# Recognition of a PARP-type domain by an antibody Fv

The target is a PARP-type domain-containing protein from Lachnospiraceae: MIELTDKKKKSLLEKYKERHGGCAICPGCKEYIRGSDELADVEYIKTKRGTEVFLHRGCFEKVWR

The starting Fv, with heavy (HC) and light (LC) chains each numbered sequentially: VH: QVQLVQSGAEVKKPGASVKVSCKAFGYTSTFRISHWVRQAPGQGLEWVGWIKLDSGKTNYAQKFQGRVTMTRDTSISTAYMELSRLRSDDTAVYYCARYQPGETYQLIWGQGTMVTVSS VL: DIQMTQSPSSVSASVGDRVTIACRASESIKYDLNWYQQRPGKAPQLLIYAASHLVSGVPSRFSGSGSGTDFTLTINSLQPEDFATYYCQQDYSYPRTFGGGTKLEIK

All structures and binding outcomes here are computer predictions, not measurements.

## The HC loops and CDR-L3

The first variant combines HC S29E, L53P and Q106E, at positions with no lasting hold on the target. Predicted affinity is essentially unchanged, and the starting design remains the template for further substitutions. The new side chains also make no stable contact, which probably explains the tolerance.

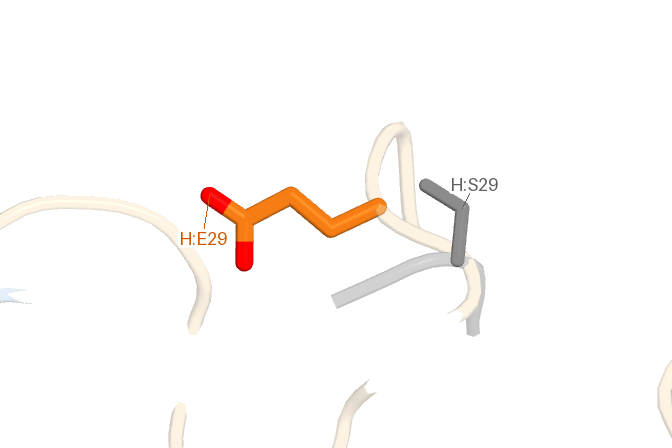
HC S29E, old side chain gray and new orange, with no target residue (blue in other close-ups) near enough to draw. Dashes in these pictures mark polar contacts in a single prediction; the discussion ignores those that don't recur across predictions.

Next come HC K52Y and LC D91S. The lysine forms salt bridges with target E38 and D41; the aspartate pairs with target R34 and hydrogen-bonds to S36 through its backbone. Predicted affinity falls sharply. The variant cannot be placed reliably, so lost charge pairing is only a plausible cause.

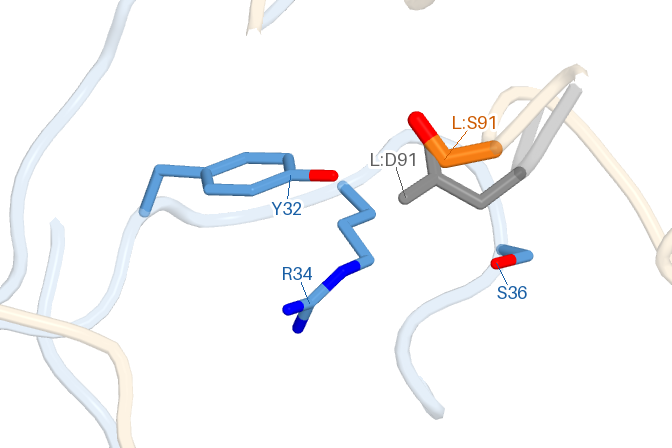
LC D91S, overlaid on the template's pose, with target Y32, R34 and S36.

HC I33Y is tried with LC S93T and Y94N. The isoleucine makes no lasting contact, the serine grazes target S36, and LC Y94 rests on S36 and bonds to its backbone. The set is computed to be favorable and becomes the template. HC Y33 lies against target D37 and hydrogen-bonds to the E38 backbone, LC N94 keeps the S36 bond, and LC T93 brushes target K10 and S36. The new tyrosine's reach may contribute, though its effect is not isolated.

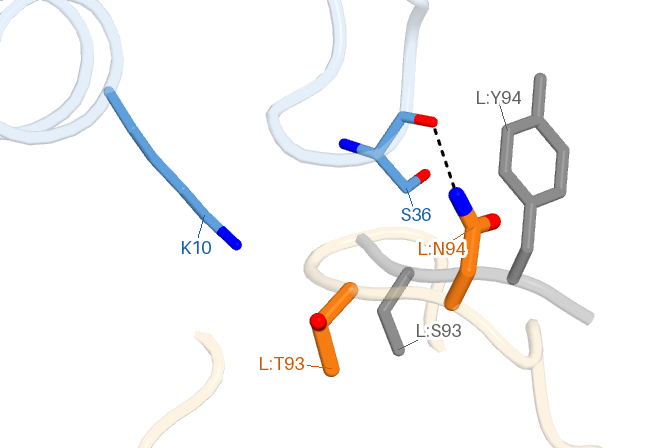
LC Y94N and S93T beside target K10 and S36.

## The LC tyrosines at the target helix

LC Y31N and Y92H replace two rings. The first lies on target E18 and G22; the second lies on K10 and E14, hydrogen-bonding to both and to S36. The result is a large predicted loss. LC N31 retains only target G22, and LC H92 only the backbone bond to S36, suggesting that smaller side chains cannot cover the helix.

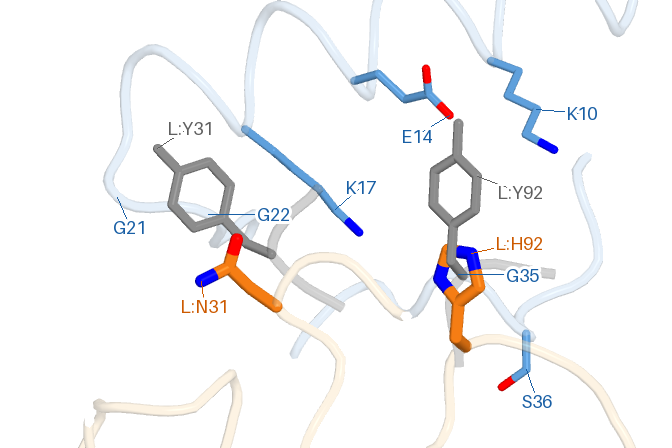
LC Y92H and Y31N with target K10, E14, G22 and S36.

## Around the target loop from K30 to E38

HC S29F alters a position without stable contacts, while HC K52N replaces a lysine that now leans on target E38 and pairs with D41. Predicted affinity rises, and both substitutions enter the template. HC F29 stays unengaged, but HC N52 hydrogen-bonds to target E38, and HC Y33 gains a bond to the same side chain. Neutral donors around this carboxylate may more than repay the lost salt bridge.

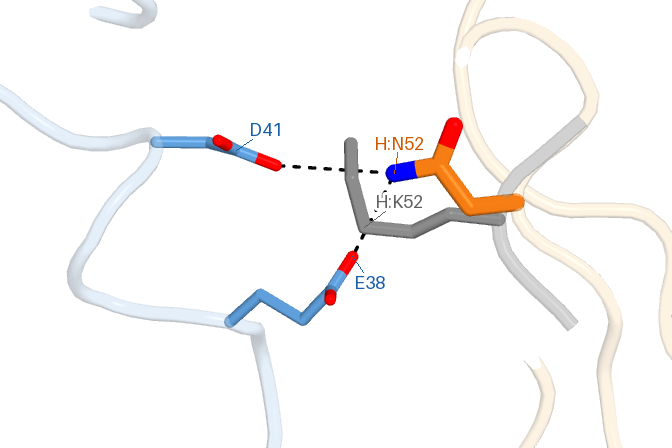
HC K52N with target E38 and D41.

The following variant carries HC F31E and Y105I. The phenylalanine has no regular partner, whereas the tyrosine sits against target Y32 and hydrogen-bonds to R34. The pair is expected to hurt. HC I105 still meets target Y32 but lacks a hydroxyl for R34, and HC E31 finds no partner. The missing bond, along with reduced contact at target E38, may account for the cost.

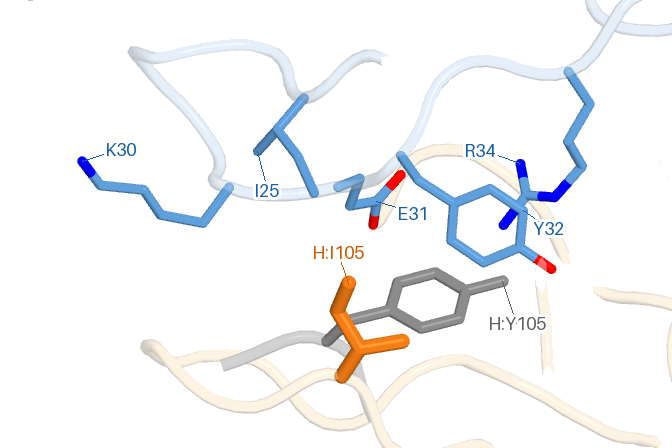
HC Y105I among target E31, Y32 and R34.

HC Y99S is paired with LC R96L. The tyrosine covers target E31 and bonds to the K30 backbone; the arginine bonds to target S36 and pairs with D37, but lies near positively charged R34. A predicted gain makes this the new template. HC S99 hydrogen-bonds to target E31, HC F31 settles against that glutamate, and LC L96 only skims S36. Relief of charge repulsion and a better fit around target E31 are both possible reasons.

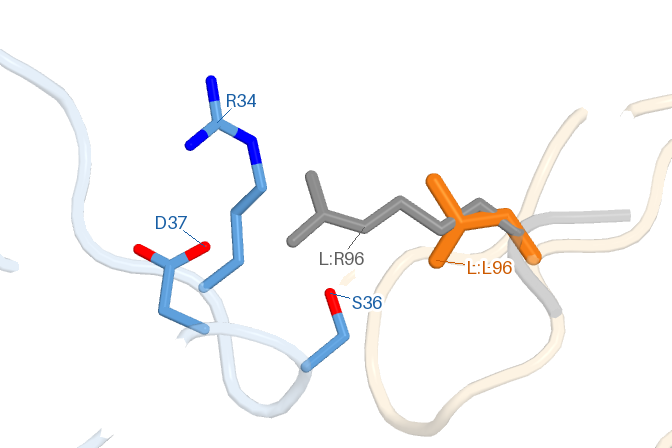
LC R96L with target R34, S36 and D37.

HC Y33P, HC S99Y and LC L96Y then change the residues that respectively hold target E38, bond to E31 and skim S36. Together they are predicted to be severely damaging. The binder shifts: HC Y99 engages target E31 and R34, and LC Y96 rests on S36, but HC P33 has no stable contact and HC N52 releases E38. Proline donates no hydrogen bond and may also distort the loop.

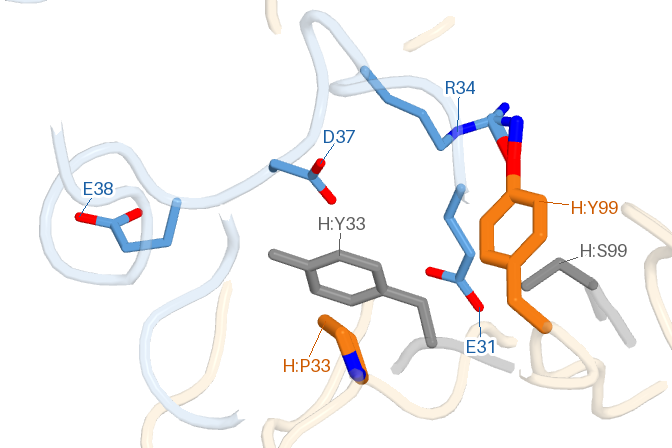
HC S99Y and Y33P with target E31, R34, D37 and E38.

## CDR-H1 and CDR-L1

HC R32N accompanies LC K30Y and Y31N. The arginine lies along target E31 and hydrogen-bonds to H56, the lysine touches target E14, and the tyrosine spans target E18 and G22. This variant is computed to be strongly unfavorable. LC Y30 preserves the E14 contact, but HC N32 scarcely reaches target E31, and LC N31 again misses E18. Both asparagines are probably too short.

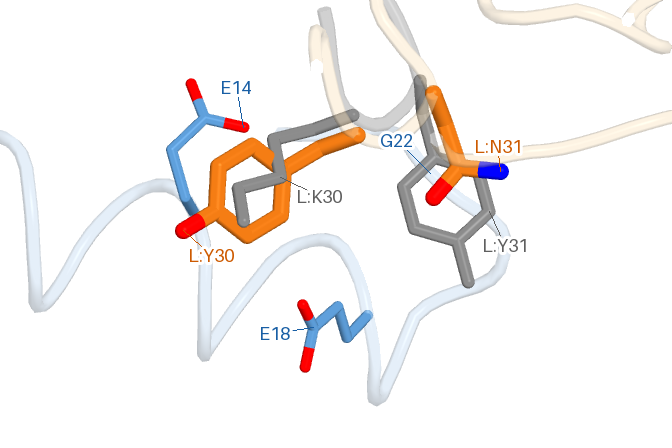
LC Y31N and K30Y facing target E14, E18 and G22.

With HC Y33K and S99T, the substitutions fall on hydrogen-bond partners of target E38 and E31. Predicted affinity falls. The lysine pairs with target D37 instead of E38; the threonine keeps its bond, but HC F31 loses target C29 and E31. A new salt bridge apparently does not compensate for the contacts surrendered.

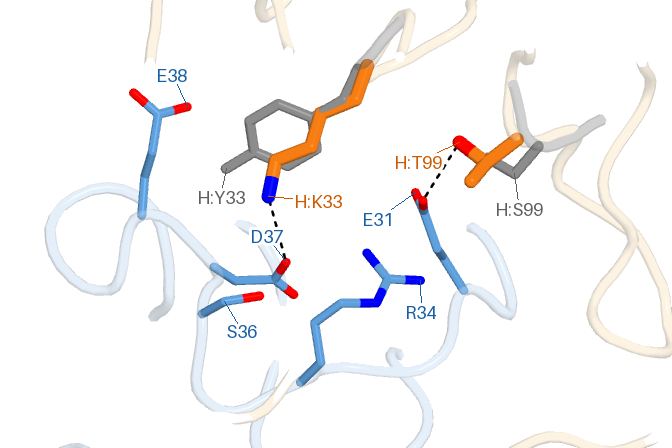
HC Y33K and S99T near target E31, D37 and E38.

## The LC surface at target Y32 and R34

LC A50Y enlarges a residue set against target C23 and Y32, and LC D91T replaces the salt-bridge partner of target R34. A steep predicted loss follows. The tyrosine adds contacts with target G22, while the threonine keeps the backbone bonds to S36 but cannot balance the charge of R34. That missing charge, or crowding by the new ring, could be responsible.

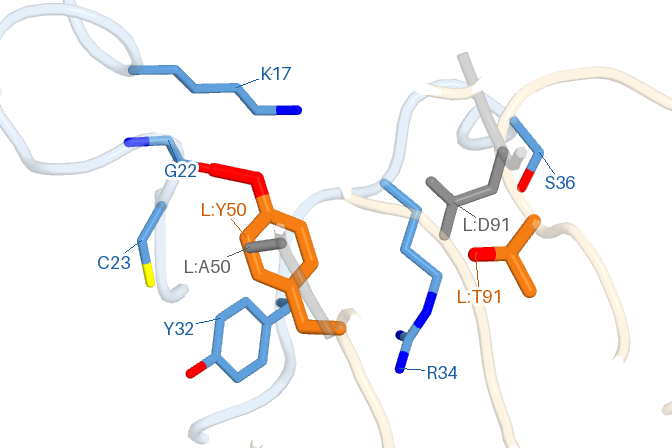
LC D91T and A50Y with target G22, C23, Y32, R34 and S36.

LC D32M and D91E exchange two aspartates. The first pairs with target K17 and hydrogen-bonds to Y32 and the G35 backbone; the second holds target R34 and S36. The change is expected to hurt considerably. Methionine merely rests on K17, with no polar bonds. Glutamate keeps the R34 salt bridge, but its backbone bond moves to G35, and HC contacts with target E38 thin out. Length as well as charge seems to matter here.

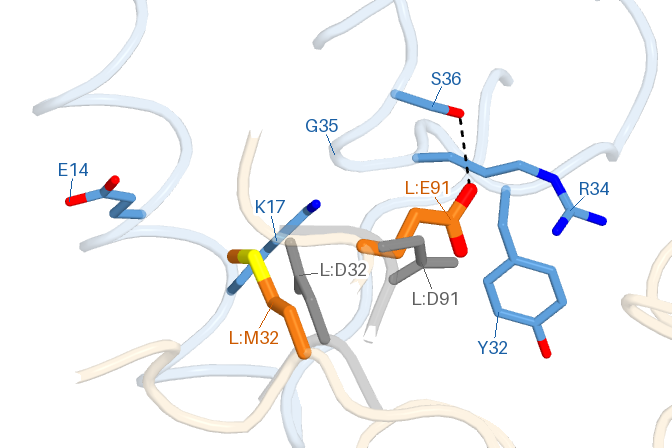
LC D91E and D32M with target K17, Y32, R34, G35 and S36.

Another variant joins HC Y33N with LC Y49H and D91T. The old residues contact, in turn, target E38, target C23 and Y32, and target R34 and S36. The combination is computed to be unfavorable. HC N33 makes no stable contact, LC H49 keeps only Y32, and LC T91 again lacks the salt bridge. Any of these could contribute; the contacts do not explain why the cost is milder than in the previous LC D91T variant.

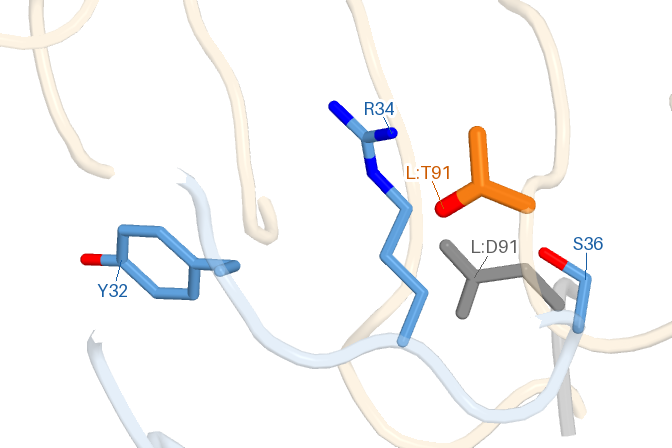
LC D91T beside target Y32, R34 and S36.

## The HC surface at target E31 and E38

HC Y33N, at the tyrosine holding target E38, now appears with HC E103W, at a glutamate that grazes target K30. Predicted affinity drops markedly. Neither new residue engages the target, and HC N52 loses its bond to E38. Disruption around that carboxylate is a likely cause, although the tryptophan may carry its own cost.

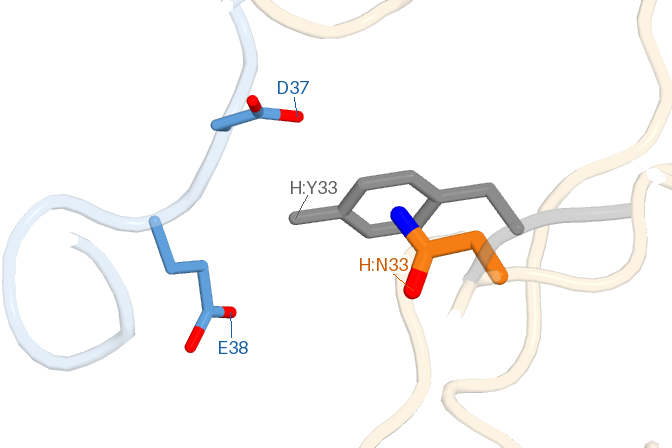
HC Y33N with target D37 and E38.

HC R32K and N52F replace the arginine lying on target E31 and H56 and the asparagine bonded to target E38. The pair is predicted to be damaging. Lysine forms a salt bridge with E31 but leaves H56, while phenylalanine meets target D41 and offers E38 no donor. HC F31 and Y33 also lose contacts, suggesting that these neighbors depend on one another.

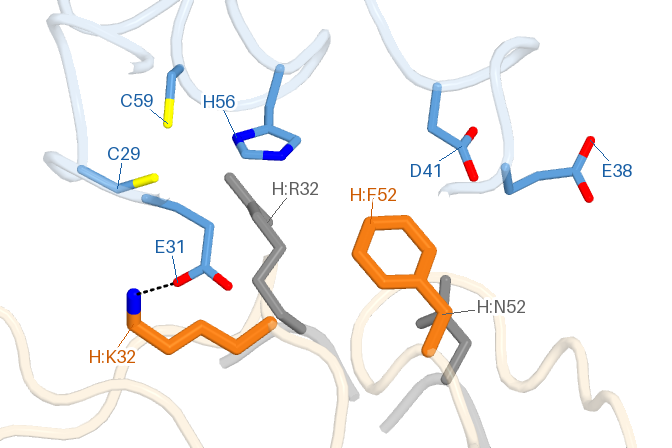
HC R32K and N52F with target E31, E38, D41 and H56.

## The assembled interface

The best design carries HC S29F, I33Y, K52N and Y99S with LC S93T, Y94N and R96L. Its predicted affinity is far above that of the start, and its interface is modelled with moderate confidence.

Its sequence is: VH: QVQLVQSGAEVKKPGASVKVSCKAFGYTFTFRYSHWVRQAPGQGLEWVGWINLDSGKTNYAQKFQGRVTMTRDTSISTAYMELSRLRSDDTAVYYCARSQPGETYQLIWGQGTMVTVSS VL: DIQMTQSPSSVSASVGDRVTIACRASESIKYDLNWYQQRPGKAPQLLIYAASHLVSGVPSRFSGSGSGTDFTLTINSLQPEDFATYYCQQDYTNPLTFGGGTKLEIK

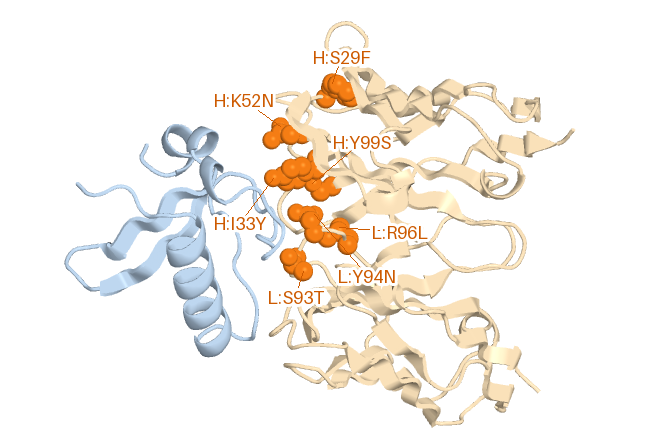
The final complex, target pale blue and binder pale orange, with side chains changed from the start as orange spheres.

Because substitutions come in groups, preferences at single positions are inferences. The predictions favor short acids at LC 32 and 91, facing target K17 and R34, and tyrosines at LC 31 and 92 across the target helix. Around target E38 they favor the neutral donors HC Y33 and N52, supported by HC W50 and K57. Target E31 suits a small hydroxyl at HC 99, flanked by HC F31 and R32, while HC Y105 offers a ring to target Y32 and a hydrogen bond to R34.

The predictions argue against shortening these tyrosines, neutralizing or lengthening the aspartates, placing an aromatic ring at HC 52, or keeping a positive charge at LC 96 beside target R34.